# Design review: a nanobody against a bacterial enolase C-terminal domain-like protein

The target was a bacterial enolase C-terminal domain-like protein.

Target sequence: HADTPDAMREYVAKHRELGYLGHSVKIGAVDSEGGPVLDAERIKASLADQKPGEFFIVDANGGLTPEMALRIFRLLPKGLDFVLEAPCKTWRETKSLRQRCDVPFSLDEL

Starting nanobody, numbered sequentially rather than by an antibody scheme: QVQLVESGGGVVQAGGSLRLSCAASGSDFRVYAMAWYRQAPGNVRRLVAAINLISDRINYEDSVRGRFTISRDNAENTVSLQMNSLKPEDTAIYYCNVFVKSLSTGEYYDSWGQGTQVTVSS

Backbone model:
């Protein structure tokens, strides 16, 4: 489940304090408050204190359409360093999205 | 479970070069990133260089920028650290770190190598 932006920032901070260098956070939840605007805030909050050498996975668990993902990307500051995991439900949608952005993807089945 | 094999450490004169290598092997994981950290006596482990294997983005500690180069080798899931113009302050244990996802559980984790000693004599 995706949390509030503040809760995600706190999770990452605690995870970092435990010594982990890699962090994964969730977006694309089918809650009524989700939507691309909230997911953009989730990403920004999660990465707000990113340290050099840290790796972030933003995992959508197939919860986005290409259009939702593109709207998220337009709301993000440039230069955020993360890998998007499983953005869309289908590989057709994921292929369409990949052709329309520069965000690095990690995919289970492609 | 990922297995890391580090190599290439040793003793070298100041101004010399060494090449470290780290290979991640096994079959139940996908590698997202690899990094080199180092720990000098009495100090904490600190980043030297990191590479994101999905995006090819590279990060270096300021003190090694221009002298050290992290790169992917032709061998699968292998990175090297070319260390040129070595200085006595580069003396440390160098650790490889790998960030992976388990294909069977879906969990993400870091794994550390055993470390390799680099000693730079004046």
């Amino acid at each position: 489940h995706a949390d509030t932006p503040d809760a995600m920032r706190e999770y990452v901070a605690k995870h970092r304090e435990l010594g982990y260098l890699g962090h994964s956070v969730k977006i694309g939840a089918v809650d009524s408050e989700g939507g691309p605007v909230l997911d953009a805030e989730r990403i920004k909050a999660s990465l707000a204190d990113q340290k050099p050498g840290e790796f972030f996975i933003v995992d959508a668990n197939g919860g986005l359409t290409p259009e939702m993902a593109l709207r998220i990307f337009r709301l993000l500051p440039k230069g955020l360093d993360f890998v998007l995991e499983a953005p869309c439900k289908t590989w057709r949608e994921t292929k369409s999205l990949r052709q329309r952005c520069d965000v690095p993807f990690s995919l289970d089945e492609l | 479970q990922v297995q890391l094999v580090e190599s290439g450490g040793g003793v070298v004169q100041a101004g010399g070069s060494l090449r470290l290598s780290c290979a991640a092997s096994g079959s139940d994981f996908r590698v997202y990133a690899m990094a080199w950290y180092r720990q000098a006596p009495g100090n904490v482990r600190r980043l030297v260089a990191a590479i994101n294997l999905i995006s090819d983005r590279i990060n270096y500690e300021d003190s090694v920028r221009g002298r050290f180069t992290i790169s992917r080798d032709n061998a699968e899931n292998t990175v090297s650290l070319q260390m040129n113009s070595l200085k006595p302050e580069d003396t440390a244990i160098y650790y490889c770190n790998v960030f992976v996802k388990s294909l069977s559980t879906g969990e993400y984790y870091d794994s550390w190598g055993q470390g390799t000693q680099v000693t730079v004599s004046s």

Every structure and outcome here came from computational prediction, not from laboratory measurement.

## Round 1: S55L/K101R

In the binder, CDR2 Ser55 rested on target Pro104, and CDR3 Lys101 formed salt bridges with target Glu85 and Asp108. On this target, S55L/K101R was a large predicted impairment, and the starting sequence remained the working design.

Leu55 added target Val83 and Arg101 kept both bridges, but the binder's framework residues Leu47 and Trp112 lost their packing. The bulkier side chains may have shifted the whole binder, though neither swap was tested alone.

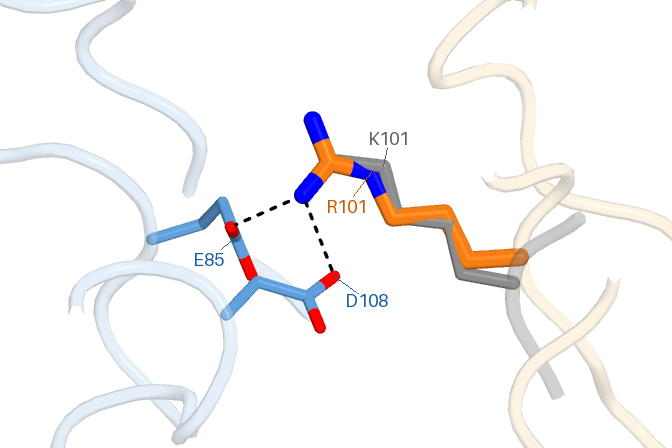
K101R beside target Glu85 and Asp108, with the old side chain gray, the new one orange and target residues blue. Only one of the repeated predictions is pictured each time, with dashes for its possible hydrogen bonds; the description keeps to bonds found in a majority of the models.

## Round 2: R57K

Binder Arg57, in CDR2, lay against target Asp81 in a salt bridge. Relative to the working design, predicted binding was essentially unchanged, and the swap was not kept.

Lys57 made the same contacts, suggesting that either positive side chain could serve this acid.

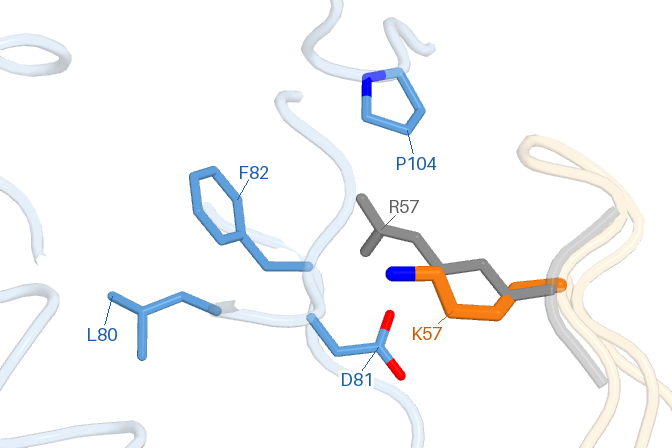
R57K with target Leu80, Asp81, Phe82 and Pro104.

## Round 3: Y32H/S55G/K101R

Binder Tyr32, in CDR1, touched target Ile57 and Ser106 and hydrogen-bonded to Glu85 and Ser106. Binder Ser55 met target Pro104, while Lys101 paired with target Glu85 and Asp108. As a result of these swaps, predicted affinity fell sharply, and they were dropped.

The binder could not be placed reliably, so no contacts were available to explain the loss.

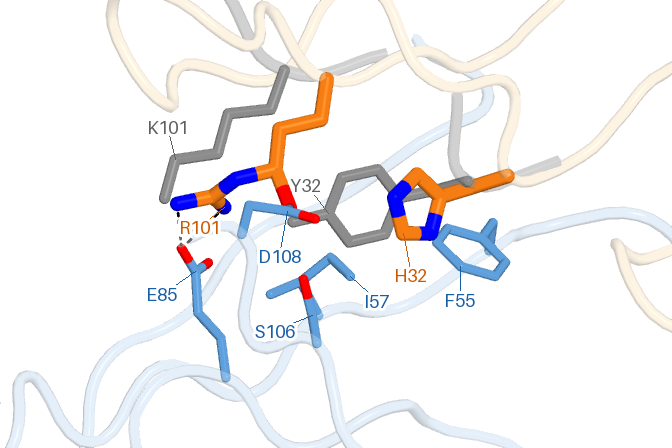
Y32H/K101R with target Phe55, Ile57, Glu85, Ser106 and Asp108.

## Round 4: S55T

Binder Ser55 contacted only target Pro104. With S55T, the binder was predicted to outperform the working design, and it took over that role.

Thr55 stayed on that proline. Elsewhere, binder Phe99 reached target His23 and Lys101 gained a bridge to target Asp59, while Tyr32 left target Ser106. Threonine's extra methyl group may have adjusted how the binder sat without the bulk of leucine.

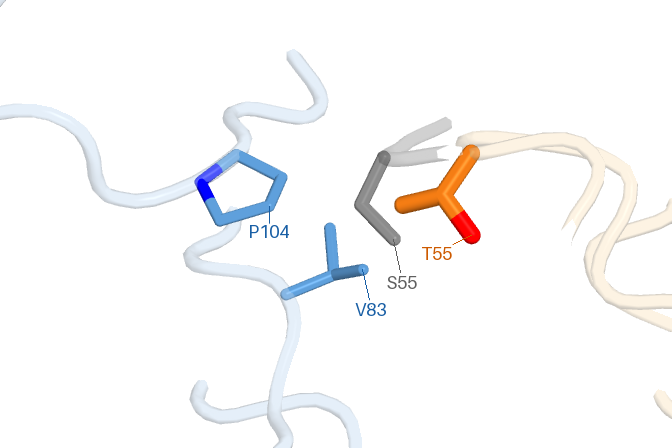
S55T with target Val83 and Pro104.

## Round 5: A33N/D110N

Binder Ala33, in CDR1, lay on target Phe55, and CDR3 Asp110 now rested against target Tyr20. The expected effect on affinity was beneficial, and both swaps were carried forward.

The asparagines kept those contacts, and Asn110 added a hydrogen bond to the backbone of target Gly22. An amide can donate hydrogen bonds and is cheaper to bury than a carboxylate, which may have helped, but the swaps' contributions were not separated.

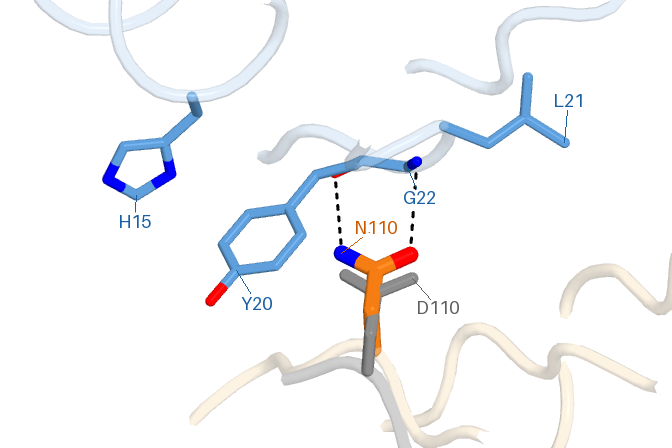
D110N with target His15, Tyr20, Leu21 and Gly22.

## Round 6: L103I/Y108F

In the binder's CDR3, Leu103 had no lasting target contact, whereas Tyr108 lay across target Ser24, Lys26, Ile57 and Asp59 and hydrogen-bonded to Asp59. The pair was a predicted impairment and was set aside.

Ile103 also stayed off the target. Phe108 traded target Lys26 and Asp59 for Glu85, and binder Lys101 lost its bridge to Asp59. The missing hydroxyl was the likelier cause.

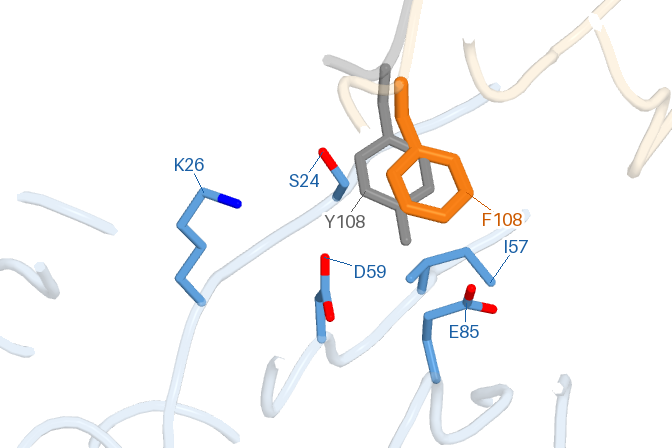
Y108F with target Ser24, Lys26, Ile57, Asp59 and Glu85.

## Round 7: Y32F/I54M

Binder Tyr32 now touched target Phe55, Ile57 and Glu85, hydrogen-bonding to the last, and CDR2 Ile54 covered target Phe55 and Val83. Against the working design, modelled binding deteriorated greatly, and neither swap was kept.

Met54 retained isoleucine's partners, but Phe32 lost target Glu85. Binder Tyr108 moved from target Asp59 to Glu85, and Lys101 also let go of Asp59. Freeing Glu85 may have drawn CDR3 out of position, although the longer, more flexible methionine could also have contributed.

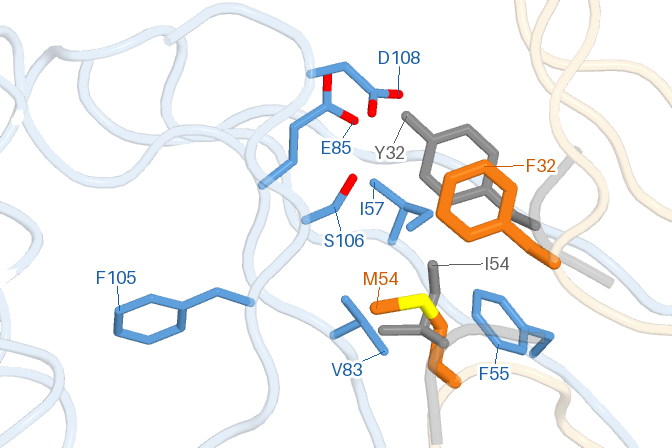
Y32F/I54M with target Phe55, Ile57, Val83, Glu85 and their neighbors.

## Round 8: R30S/Y32R/T55P

Binder Arg30, in CDR1, formed a salt bridge with target Asp108. Tyr32 met target Phe55, Ile57 and Glu85, and Thr55 sat on target Pro104. With these swaps, computed affinity decreased steeply, so the working design stood.

Ser30 made no stable contact, Arg32 kept only target Phe55, and Pro55 stayed on target Pro104. Binder Ile54 lost its hydrophobic contacts, and Tyr108 again engaged target Glu85. A lost bridge, a charge beside nonpolar residues and a constrained CDR2 backbone were all plausible costs.

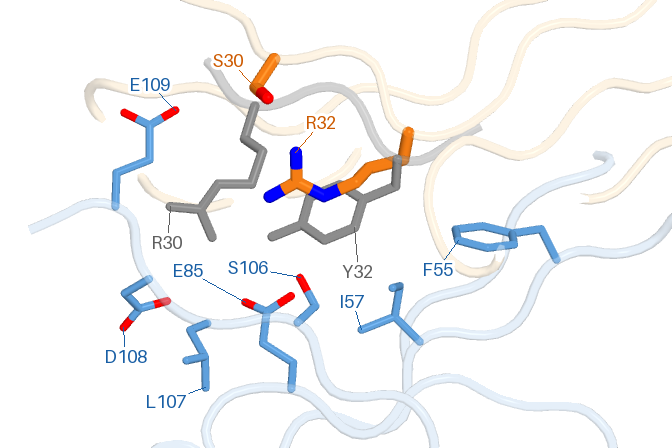
R30S/Y32R with target Phe55, Ile57, Glu85, Asp108 and their neighbors.

## Round 9: Y32T

Binder Tyr32, with its contacts to target Phe55, Ile57 and Glu85, was changed alone. The variant was predicted to underperform the working design by a wide margin and was discarded.

Thr32 reached only target Phe55. Binder Tyr108 switched its hydrogen bond from target Asp59 to Glu85, Lys101 lost target Asp59, and Phe99 lost target Ile57. The short, polar side chain apparently failed to support the neighboring CDR3 contacts.

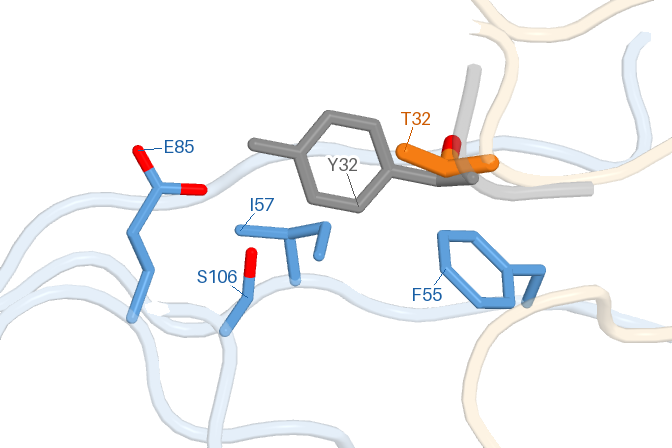
Y32T with target Phe55, Ile57, Glu85 and Ser106.

## Round 10: Y32T/I54V/N59Y

The same swap at binder Tyr32 was joined by changes to Ile54, which touched target Phe55 and Val83, and CDR2 Asn59, which touched target Pro52 and Gly53. The predicted effect on affinity was detrimental, and the set was dropped.

Val54 and Tyr59 kept their predecessors' partners, while much of the CDR3 disturbance from round 9 recurred. The loss was smaller than with Y32T alone, so the added swaps may have compensated in part, perhaps through the tyrosine ring lying against the target loop.

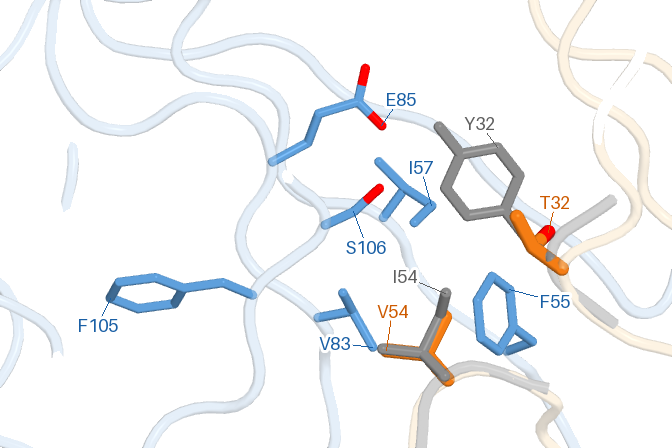
Y32T/I54V with target Phe55, Ile57, Val83, Glu85 and their neighbors.

## Round 11: Y108F

This round isolated the hydroxyl of binder Tyr108, which bonded to target Asp59. Y108F was a computed impairment on this target, and tyrosine stayed.

As in round 6, Phe108 lay on target Ser24, Ile57 and Glu85, and binder Lys101 lost its bridge to target Asp59. L103I was therefore not needed for the earlier loss. The hydroxyl probably held this part of CDR3 at Asp59.

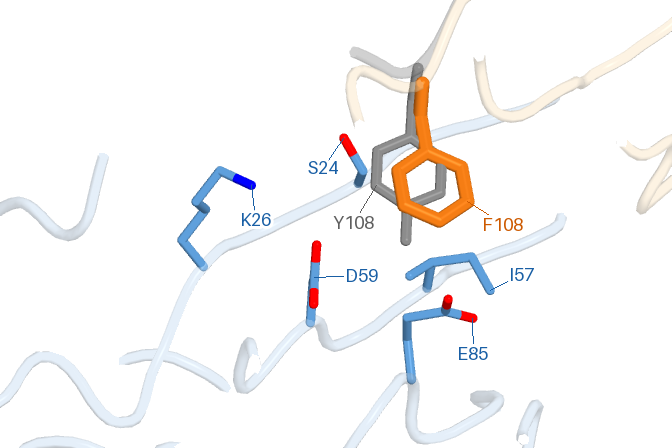
Y108F among target Ser24, Lys26, Ile57, Asp59 and Glu85.

## Round 12: Y32L/R57K/N59Y

Binder Tyr32 contacted target Phe55, Ile57 and Glu85, Arg57 paired with target Asp81, and Asn59 met target Pro52 and Gly53. Relative to the working design, predicted binding improved, and all three swaps were adopted.

Lys57 and Tyr59 kept the same partners. Leu32 touched only target Phe55, so a bond from this position to Glu85 was dispensable. Unlike in rounds 7 and 9, binder Tyr108 and Lys101 stayed on target Asp59. Leucine may have supplied nonpolar packing without unsettling CDR3, and Tyr59 a broader contact surface, but no single swap could be credited.

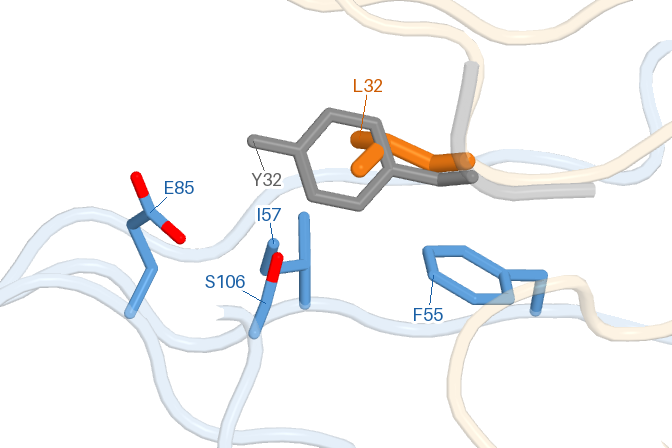
Y32L with target Phe55, Ile57, Glu85 and Ser106.

## Round 13: N52E/F99N

Binder Asn52, in CDR2, touched target Phe55, and CDR3 Phe99 spanned target Gly22, His23, Phe55 and Ile57. As a result of N52E/F99N, expected affinity dropped sharply, and the pair was rejected.

Glu52 still met target Phe55, but Asn99 kept only Gly22. Binder Leu32 and Ile54 came off target Phe55, and Asn110 lost its bond to the target backbone. Removing the ring probably hollowed out the hydrophobic center, and the new charge may have added a penalty.

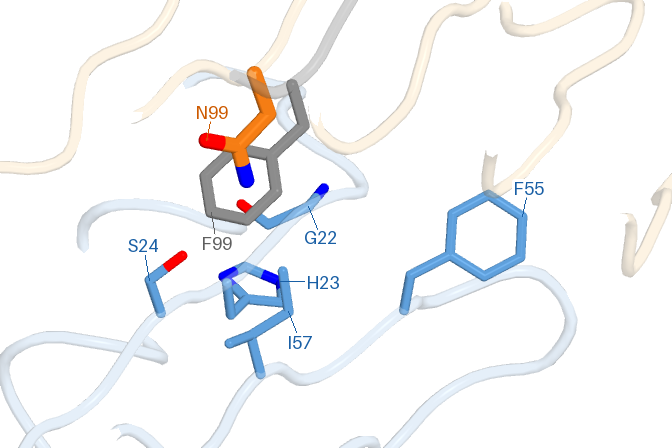
F99N with target Gly22, His23, Ser24, Phe55 and Ile57.

## Round 14: R30G/Y59W/F99Y

Binder Arg30 by now bridged target Glu85 and Asp108 and hydrogen-bonded to Ser106. Tyr59 lay on target Pro52 and Gly53, and Phe99 on target Gly22, His23, Phe55 and Ile57. As modelled, the variant underperformed the working design and was not retained.

Gly30 lost all of arginine's contacts, while Trp59 kept tyrosine's. Tyr99 gained a hydrogen bond to the backbone of target Ser24 but left Ile57. The lost salt bridges were a plausible cause, though the aromatic swaps could not be cleared.

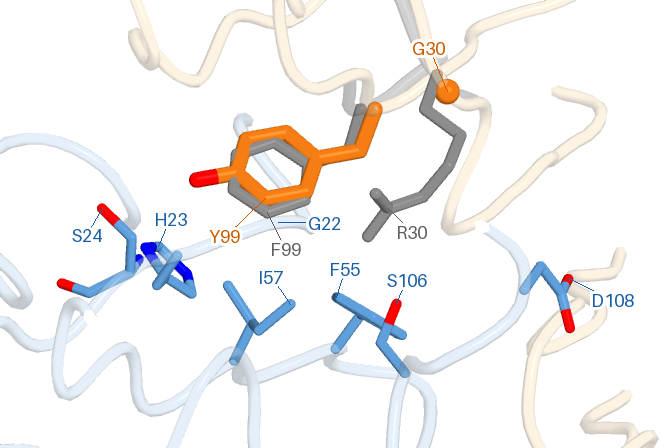
R30G/F99Y with target Ser24, Phe55, Ile57, Ser106, Asp108 and their neighbors.

## Round 15: N52S/K101R/Y108R

Binder Asn52 touched target Phe55, Lys101 bridged target Asp59 and Glu85, and Tyr108 covered target Ser24, Lys26, Ile57 and Asp59. The computed effect on affinity was strongly detrimental, and nothing was carried forward.

Ser52 stayed on target Phe55, and Arg101 paired with target Glu85 and Asp108. Arg108 bridged target Asp59 and Glu85 but sat near the positive Lys26, while binder Arg30 lost target Glu85 and Ser106. Repulsion and competition for the same acids may have outweighed the new bridges.

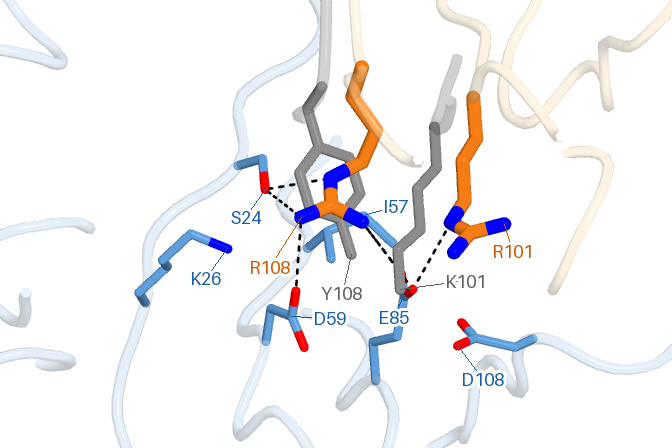
K101R/Y108R with target Lys26, Asp59, Glu85, Asp108 and their neighbors.

## Round 16: Y59F

Binder Tyr59 rested on target Pro52 and Gly53. Y59F was a predicted wash, and tyrosine was retained.

Phe59 made the same contacts, suggesting that this hydroxyl, unlike that of binder Tyr108, contributed little.

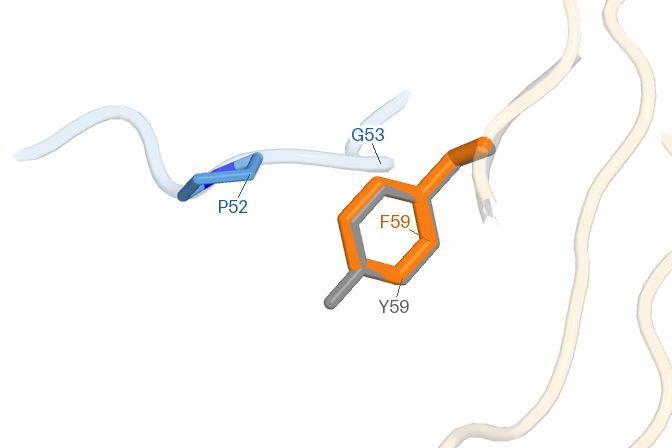
Y59F with target Pro52 and Gly53.

## Round 17: I54V

Binder Ile54 contacted target Phe55, Val83 and Ser106. Compared with the working design, predicted binding stayed about the same, and isoleucine remained.

Val54 reached the same residues, so the smaller branched side chain appeared sufficient.

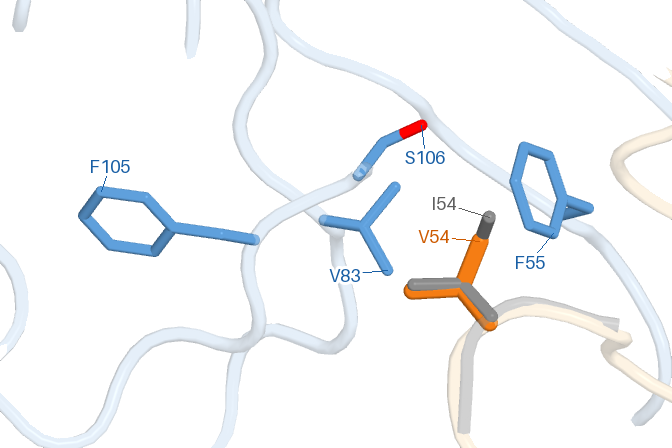
I54V with target Phe55, Val83, Phe105 and Ser106.

## The final design

The best design came from round 12. It carried Y32L/A33N/T55 in its first two loops together with R57K/N59Y/D110N, the threonine coming from S55T, and was predicted to bind far better than the starting nanobody, with a confidently modelled interface.

Final sequence: QVQLVESGGGVVQAGGSLRLSCAASGSDFRVLNMAWYRQAPGNVRRLVAAINLITDKIYYEDSVRGRFTISRDNAENTVSLQMNSLKPEDTAIYYCNVFVKSLSTGEYYNSWGQGTQVTVSS

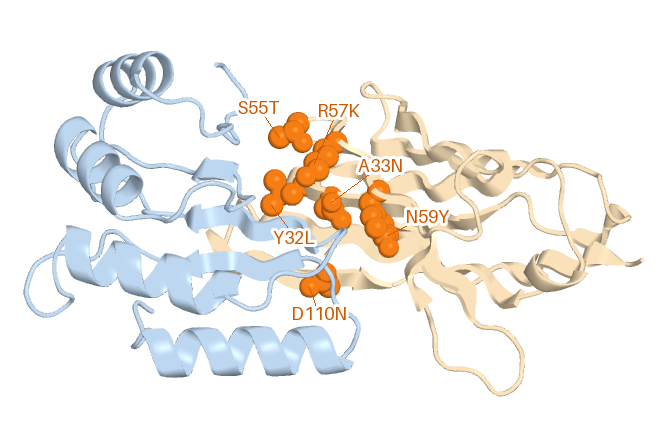
The final complex, with the target pale blue, the binder pale orange and side chains that differ from the start as orange spheres.

## What this target wanted from a binder

The predictions favored a hydrophobic center over target Phe55, Ile57 and Val83, built from binder Phe99, Leu32 and isoleucine or valine at 54, with Asn33 and Asn52 alongside. Next to it, they favored binder Arg30 and Lys101 facing the target acids Asp59, Glu85 and Asp108, and a Tyr108 hydroxyl bonded to target Asp59.

Around this center, the preferred binder had threonine at 55 on target Pro104, lysine or arginine at 57 for target Asp81, and tyrosine or phenylalanine at 59 against target Pro52 and Gly53. Binder Asn110 and framework Tyr37, Leu47 and Trp112 held the target stretch from Gly19 to Gly22.

Single swaps argued against threonine at binder position 32 and against removing the hydroxyl at 108. Combined swaps argued, less directly, against a small polar residue at 99, a short one at 30, and arginine at 32, 101 or 108. Several predicted losses involved contacts away from the edited site, most often those between CDR3 and target Asp59.